# Tuning an antibody Fv against a bacterial ferritin

The target is a ferritin from Myxococcota, possibly one domain of it: MARDVIEVLNDLIQLDRDAIAAYDQAVEACERASVREPLARFRDDHARHVTDLSALVTSLGGAPAQTRDLKGKLIEGFTAITSFGDQSALLAMRGNEELTNRKYEAALNEALTVEARAVVERNRADEQRHLAWIKDALSRKVWEQAA

The starting Fv pairs heavy (HC) and light (LC) variable domains: VH: EVKLHQSGAELVNPGASVKISCKAPGYTFTKSPMEWVKQRPGHGLEWIGEINPGSGDTNYNEKFKDKATFTADTSSNTAYMQLSSLTSDDSAVYYCAKDNIQYWGQGTTVTVSS VL: DIELTQSPSSMYASLGERVTITCKASQDIGGAINWFQQKPGKSPKTLIYHADQLMDGVPSRFSGSGSGQDYSLIISSLEFEDMGIYYCLQAAFYPITFGGGTKLELK

Computed backbone of the complex, before any changes:
Amino acid sequence: MARDVIEVLNDLIQLDRDAIAAYDQAVEACERASVREPLARFRDDHARHVTDLSALVTSLGGAPAQTRDLKGKLIEGFTAITSFGDQSALLAMRGNEELTNRKYEAALNEALTVEARAVVERNRADEQRHLAWIKDALSRKVWEQAA
Amino acid sequence: EVKLHQSGAELVNPGASVKISCKAPGYTFTKSPMEWVKQRPGHGLEWIGEINPGSGDTNYNEKFKDKATFTADTSSNTAYMQLSSLTSDDSAVYYCAKDNIQYWGQGTTVTVSS
Amino acid sequence: DIELTQSPSSMYASLGERVTITCKASQDIGGAINWFQQKPGKSPKTLIYHADQLMDGVPSRFSGSGSGQDYSLIISSLEFEDMGIYYCLQAAFYPITFGGGTKLELK
């Protein structure tokens, strides 16, 4: 069954709005600038995704989602910061980016217009880059490294 | 390591209220939500809800929103859950937990007499 | 609500066996899953958090894996003290939900 393109794009907008909120918490809790600054840049990428997807929805005659999806809302505790700061932030954002990567992949399996597909693919590439960086930071245990 | 210490067992009459306390270490008390969990034989585990001790914000499982009330006292690093209008269905072991339910309290048994 | 289906509901295993317990979520939970053990009359003890992170003090024979909707707890070589009930929980979406448990008994 084909889903409506506007519905697919709005689901992604809500996903990116949830990610922004999660990244704001993670950035707040980071202890090292070498962790905080990349996560802040990833947060900004999610904000651009909301902007670009919203413009696309409007151009298609739809109303862009303005709020987070309360029913599918990620628990802020899932992204809540524990005693370790950097490790907890990275683990939480790994989970977030794994979810966003899979949701963007699923969206590309829908019947999208040429323009919508291009936007979604570009946003997905950011999500893949975010996840790769986070996984590398976790594997290297960057929160344990001395200066 | 987060060690959570709960108040002792309660034997209460139907229709009464009970208040369970959970004390956490000060260094972690406001850094994550306090979660509350109910365990009964045959019903598994059920999340009652959470309180963010720093902000006071609460989130209740819809099933328990008229049953449980959460408060927190940052001066004593203690969270509280009040259960009201008790019935036999409220007889259970109640746990507090922290950090997305990574650390568990020892449990508080509530027995509602018939 | 997210349903977590644990398999098996109970099992017998011999000392030294590799034990695998699974937890399937009704939707993608992004690795926001904990595994905990409960022995009779005792409070729960978390073994694994964030799908694959071992809690401090938990023996290295325990491990977790999985992504998306499908997760596993693995005991590489079963020991006598591992008897008890094992649960998964998800903390990705409200309300937090629990699996039905897996009772592990020694032969």
């Amino acid at each position: 069954m084909a889903r409506d393109v506007i519905e697919v794009l709005n689901d992604l907008i809500q996903l990116d709005r949830d990610a922004i909120a999660a990244y704001d918490q993670a950035v707040e809790a980071c202890e090292r600038a070498s962790v905080r600054e990349p996560l802040a840049r990833f947060r900004d990428d999610h904000a651009r995704h909301v902007t670009d997807l919203s413009a696309l929805v409007t151009s298609l005659g739809g109303a862009p989602a303005q709020t987070r999806d309360l029913k599918g809302k990620l628990i802020e505790g899932f992204t809540a910061i524990t005693s370790f700061g950097d490790q907890s932030a990275l683990l939480a954002m790994r989970g977030n980016e794994e979810l966003t990567n899979r949701k963007y992949e699923a969206a590309l399996n829908e019947a999208l217009t040429v323009e919508a597909r291009a936007v979604v693919e570009r946003n997905r590439a950011d999500e893949q880059r975010h996840l790769a960086w986070i996984k590398d930071a976790l594997s290297r245990k960057v929160w344990e490294q001395a200066a | 390591e987060v060690k959570l210490h709960q108040s002792g067992a309660e034997l209460v009459n139907p229709g009464a209220s009970v208040k369970i306390s959970c004390k956490a270490p000060g260094y972690t008390f406001t850094k994550s939500p306090m979660e509350w969990v109910k365990q009964r034989p045959g019903h598994g585990l059920e999340w009652i809800g959470e309180i963010n001790p720093g902000s006071g914000d609460t989130n209740y499982n819809e099933k328990f929103k008229d049953k449980a009330t959460f408060t927190a006292d940052t001066s004593s690093n203690t969270a509280y859950m009040q259960l009201s209008s008790l019935t036999s269905d409220d007889s259970a072991v109640y746990y507090c937990a922290k950090d997305n339910i990574q650390y568990w309290g020892q449990g508080t048994t509530v027995t509602v007499s018939s | 609500d997210i349903e977590l289906t644990q398999s098996p509901s109970s099992m017998y295993a011999s000392l030294g066996e590799r034990v695998t317990i699974t937890c399937k979520a009704s939707q993608d939970i992004g690795g926001a899953i904990n595994w905990f053990q409960q022995k009779p009359g005792k409070s729960p003890k978390t073994l694994i958090y964030h799908a694959d992170q071992l809690m401090d003090g938990v023996p290295s024979r325990f491990s977790g894996s999985g992504s998306g909707q499908d997760y596993s707890l693995i005991i590489s070589s079963l020991e006598f003290e591992d008897m008890g009930i094992y649960y998964c929980l998800q903390a990705a979406f409200y309300p937090i939900t629990f699996g039905g448990g897996t009772k592990l008994e020694l032969k």

Numbering is sequential along each chain. Every structure and binding change here comes from a prediction model's assessment of the interface, not from measurement.

The site combines a ferritin loop, K71 to I81, with a helical face, Q87 to R102. On the helix, LC D28 formed a salt bridge with target R102 and lay against L99, while LC D52 paired with target R94. LC H50 hydrogen-bonded to the R94 backbone and, with LC Q53, covered target L91. CDR-L3 met the loop around target G72 to I75.

## CDR-L3 and the target loop

LC F93M left predicted binding about the same. Phenylalanine had rested against target G72, K73 and L74; methionine kept G72 and L74, and HC D99 gained contact with target A80. A flexible hydrophobic side chain seemed an adequate substitute, but the starting design was retained.

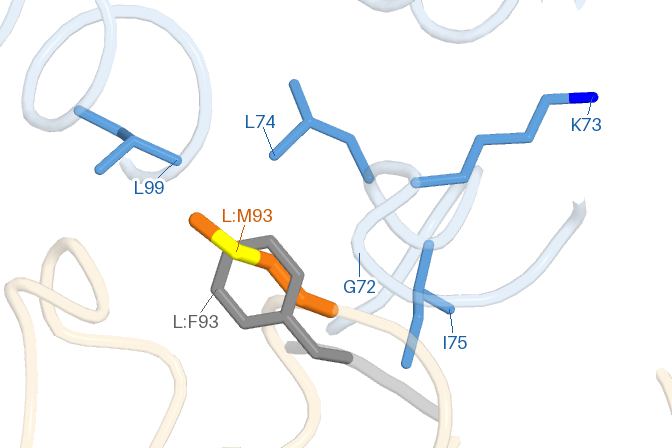
LC F93M near target G72, K73 and L74, with the old side chain gray, the new one orange and target residues blue. Here and below, any dashes link polar atoms that lie close in one sampled model; only those that persist from model to model count as bonds in the text.

LC Y94N was predicted to bind worse and was dropped. Tyrosine had packed against target I75, whereas asparagine only grazed K73, and the Fv moved. The small polar amide probably could not replace the ring's nonpolar surface.

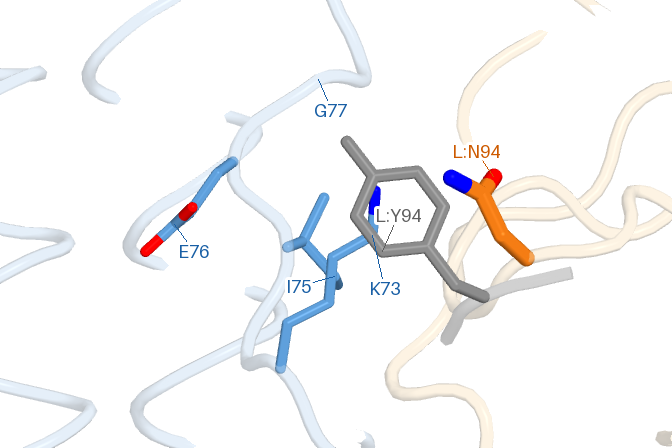
LC Y94N beside target K73, I75 and E76.

## CDR-L1 and the surrounding contacts

LC A32F was predicted to stabilize the complex. Alanine had made no consistent contact, but phenylalanine reached target A92 and G95. Such small residues leave room on a helix for a ring to lie flat, which may explain the gain. The Fv repositioned, and LC F93 lost target K73. This became the best design so far.

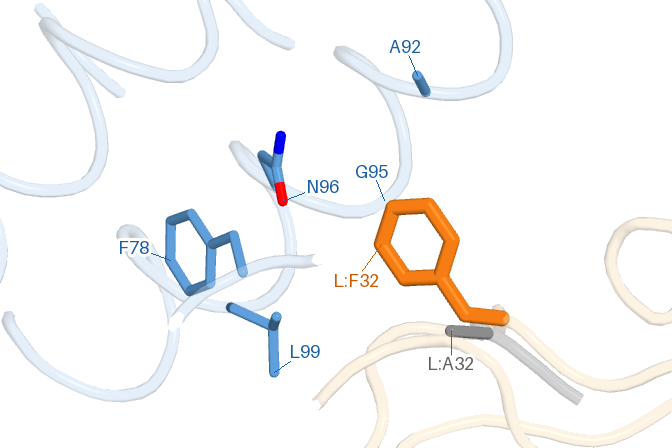
LC A32F near target A92, G95 and L99.

HC N100D, LC D28Q and LC Y94D together gave a far poorer predicted binder, which was discarded. The model could not place it reliably, so its contacts are unknown. Beforehand, HC N100 had no regular contact and LC Y94 only brushed target E76. Removing the charge that paired LC D28 with target R102 is a plausible cause, though it was not isolated.

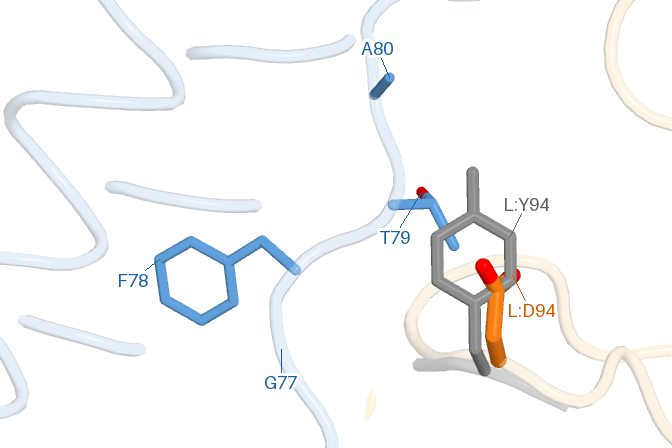
LC Y94D, overlaid on the earlier design's pose, near target G77 to A80.

HC K31Y, in CDR-H1, was predicted to destabilize the complex greatly and was rejected. The lysine had no persistent target contact, yet the tyrosine variant had no dependable binding position. The contacts do not explain this result.

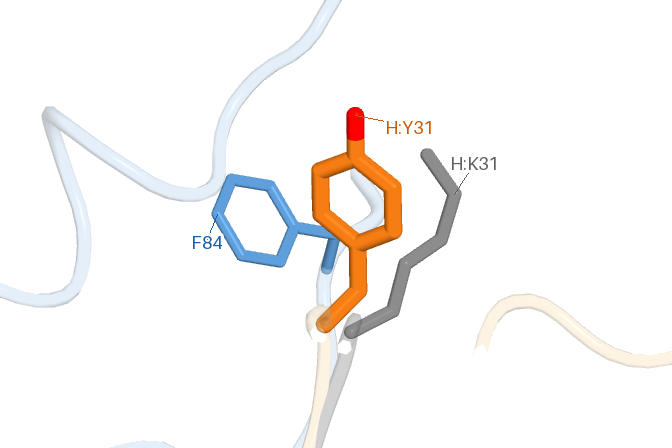
HC K31Y, overlaid on the earlier design's pose, near target F84.

LC Y94F made little difference to predicted binding and was not kept. Where tyrosine had skimmed target E76, phenylalanine settled against K73 and I75, and LC F32 reached target L99 as the Fv moved. Alongside the asparagine result, this suggests that the ring matters more than its hydroxyl.

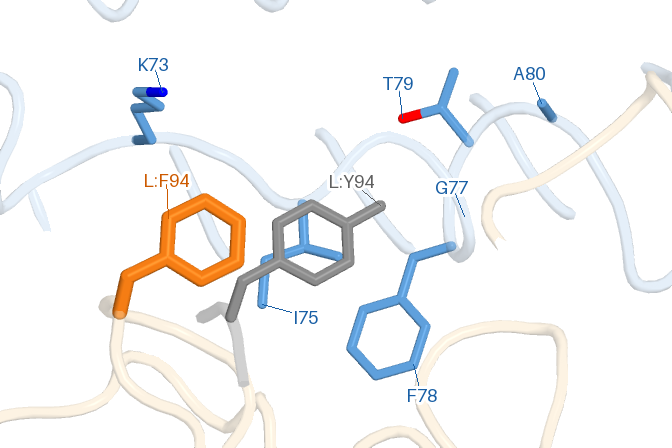
LC Y94F beside target K73 and I75.

## CDR-H3 and the light-chain contacts

HC N100P was predicted to bind better. Neither side chain engaged the target consistently, but the Fv adjusted its position and LC F93 regained target K73. Proline restricts the backbone, so it may have helped indirectly by shaping CDR-H3. It joined LC A32F in the best design so far.

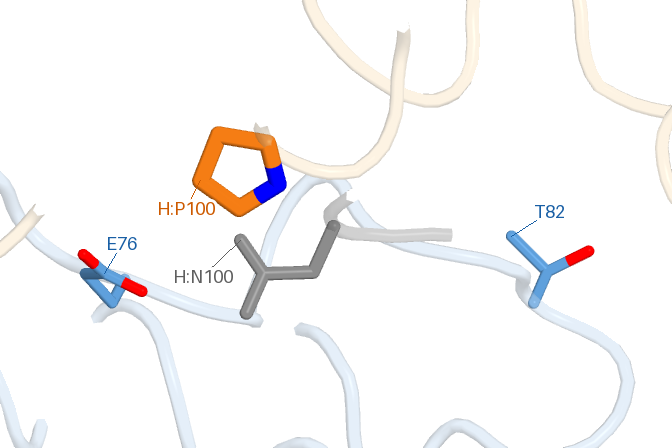
HC N100P with target E76 and T82.

LC Q53I, LC F93Q and LC Y94W together were predicted to bind much worse and were set aside. Isoleucine preserved the contact with target L91. However, glutamine only skimmed target K71 to K73, where phenylalanine had packed against G72 and K73. Tryptophan, like tyrosine, made only marginal contact, and the Fv shifted. Losing hydrophobic surface at LC 93 may have contributed, but the three effects cannot be separated.

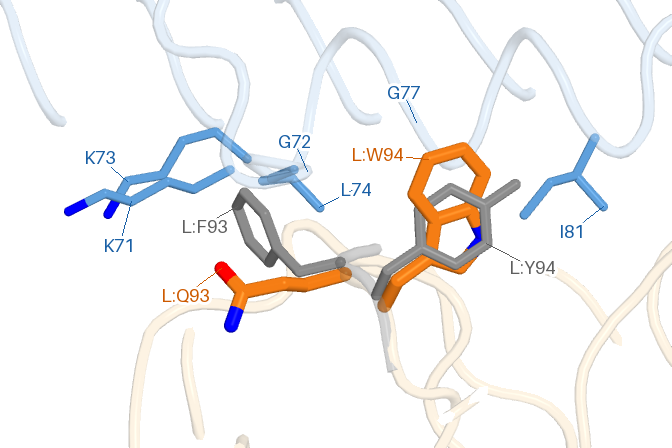
LC F93Q and LC Y94W near target K71 to L74.

HC D99E, LC H50R and LC D52E were jointly predicted to destabilize the complex severely and were not adopted. No reliable arrangement emerged. HC D99 had only grazed target I81, but the two LC residues had held target L91 and R94. Arginine could repel R94, and glutamate, despite keeping the charge, could be too long for the original salt bridge. Neither explanation was tested alone.

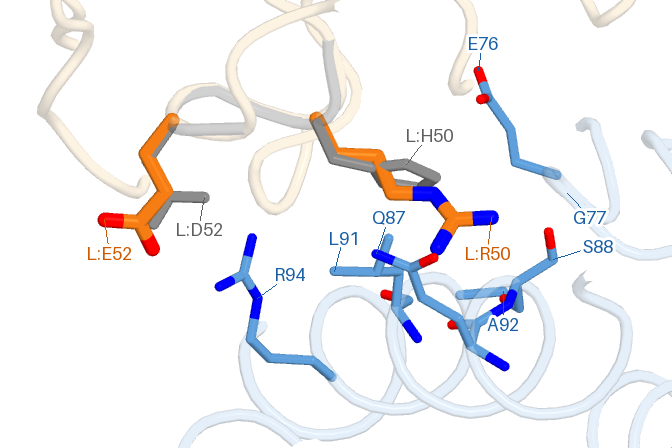
LC H50R and LC D52E, overlaid on the earlier design's pose, near target L91 and R94.

HC D99Q left the predicted stability essentially unchanged and was not kept at this point. The faint contact with target I81 disappeared, while LC F93 picked up target L99. The negative charge at HC 99 appeared dispensable.

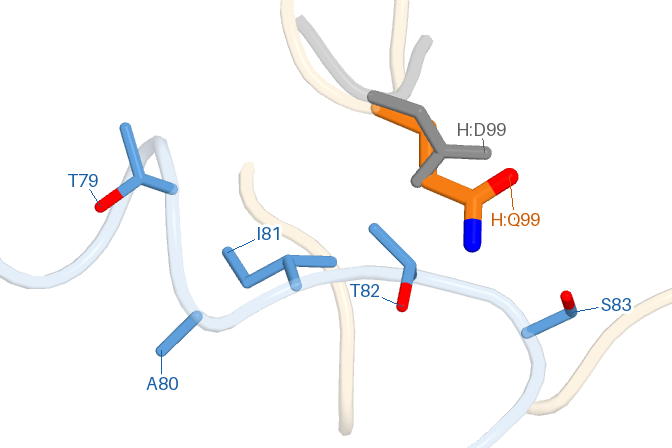
HC D99Q near target T79 to S83.

## Around target L91 and R102

HC S32T, LC D28S and LC Y94V produced a much poorer predicted binder and were discarded. Threonine made a new contact with target A80, and HC Q102 and LC H50 both engaged target I81. But serine gave up the R102 salt bridge and most of the contact with target L99 and R102. Valine lost tyrosine's light touch on target G72 and K73, and LC F93 also lost K73. The new contacts apparently could not offset the combined losses.

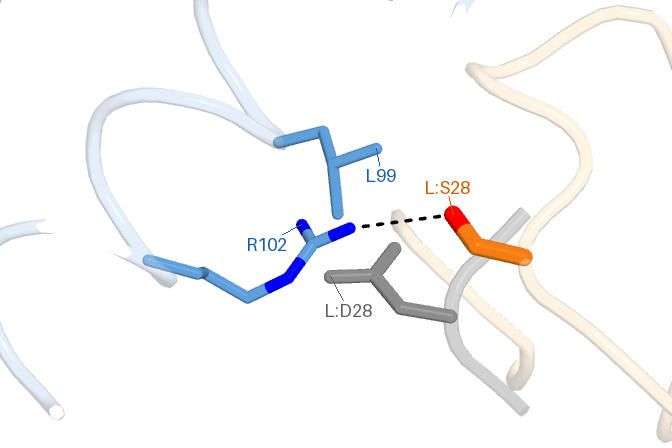
LC D28S facing target L99 and R102.

LC Q53F was predicted to bind about equally well, so glutamine stayed. Both side chains lay against target L91, and the ring found no additional partner. Extra hydrophobic bulk seemed to offer little here.

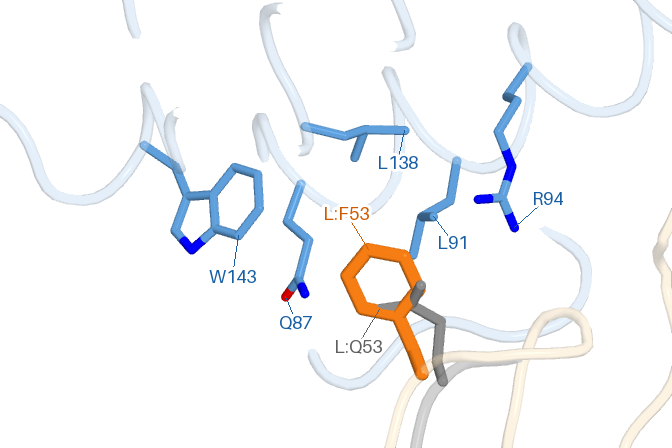
LC Q53F near target Q87, L91 and R94.

HC Y103F, LC D28L and LC F93K together were predicted to bind far worse and were rejected. HC 103 had no steady contact either way. Leucine could not form a salt bridge and only brushed target L99, R102 and K103. Lysine exchanged the ring's packing for a glancing contact with target L74, and the Fv moved. Placing a positive charge near target K71 and K73 may have compounded the loss of the ion pair.

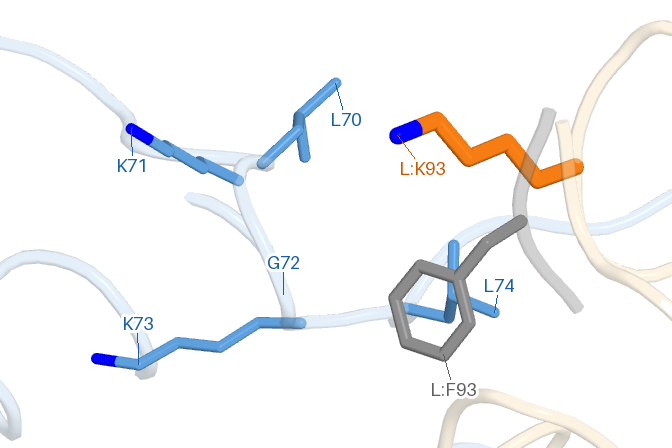
LC F93K near target K71 to L74.

## Between the target loop and helix

HC K98R, HC D99Q and LC A92G gave a better predicted binder. HC 98 remained without a steady contact, HC 99 moved its light touch from target I81 to T79, and LC 92 still skimmed target K73 and L74. The clearer changes lay elsewhere: LC F32 gained target L74, and LC F93 traded target K73 for L99. Both rings thus reached leucines, a plausible source of the gain. Since HC D99Q alone had been neutral, one or both of the other mutations were probably needed. All three entered the best design so far.

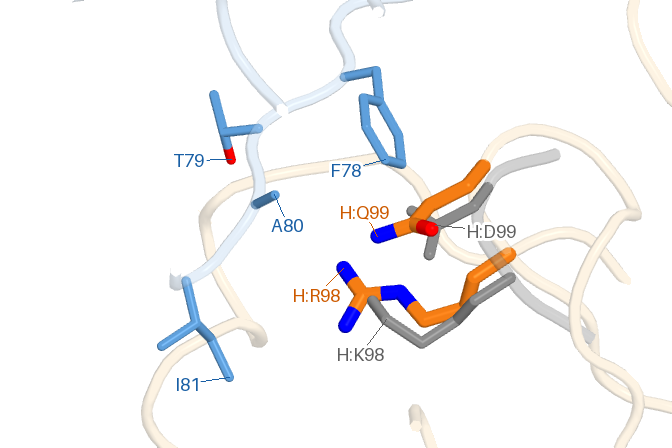
HC K98R and HC D99Q near target F78 to I81.

LC G30N was predicted to destabilize the complex sharply and was dropped. Glycine had sat lightly against target G95, L99 and R102. Asparagine pressed against G95 and hydrogen-bonded to target N96 and the G77 backbone, while LC Y49 gained a hydrogen bond to target Q87. Yet the Fv shifted, LC D28 lost its packing against target L99 and R102, and LC F32 lost target L74. The added side chain probably crowded a close fit, at a cost the new hydrogen bonds did not repay.

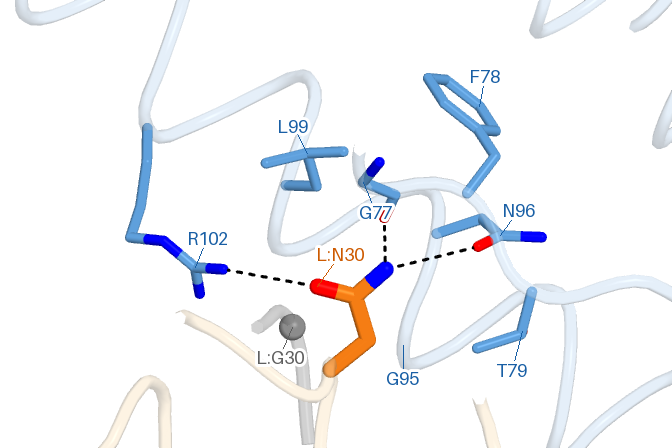
LC G30N among target G77, G95, N96, L99 and R102.

## What this ferritin site favors

The best design overall carried HC K98R, HC D99Q, HC N100P, LC A32F and LC A92G. It was predicted to bind far better than the start, with a confidently modelled interface.

Its sequence: VH: EVKLHQSGAELVNPGASVKISCKAPGYTFTKSPMEWVKQRPGHGLEWIGEINPGSGDTNYNEKFKDKATFTADTSSNTAYMQLSSLTSDDSAVYYCARQPIQYWGQGTTVTVSS VL: DIELTQSPSSMYASLGERVTITCKASQDIGGFINWFQQKPGKSPKTLIYHADQLMDGVPSRFSGSGSGQDYSLIISSLEFEDMGIYYCLQAGFYPITFGGGTKLELK

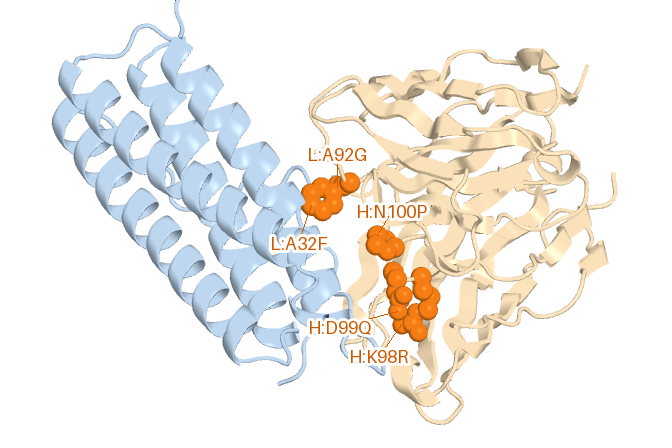
The final complex, with ferritin pale blue, the Fv pale orange and side chains that differ from the start as orange spheres.

The predictions favor an interface carried mainly by the light chain. An aromatic ring at LC 32 covers target L74, A92, G95 and L99. A hydrophobic side chain suits LC 93, against target G72, L74 and L99, and tyrosine or phenylalanine suits LC 94, beside target K73. Aspartates at LC 28 and LC 52 pair with target R102 and R94. LC H50 holds target L91 and the R94 backbone, while LC 53 accepts either glutamine or phenylalanine against L91.

On the heavy chain, Y27 rests against target I81, and proline is favored at HC 100 despite making no steady contact.

The predictions argue against asparagine at LC 30 or LC 94 and tyrosine at HC 31. They also favor leaving both light-chain aspartates in place: every variant that replaced one was predicted to bind far worse, although each carried other mutations too.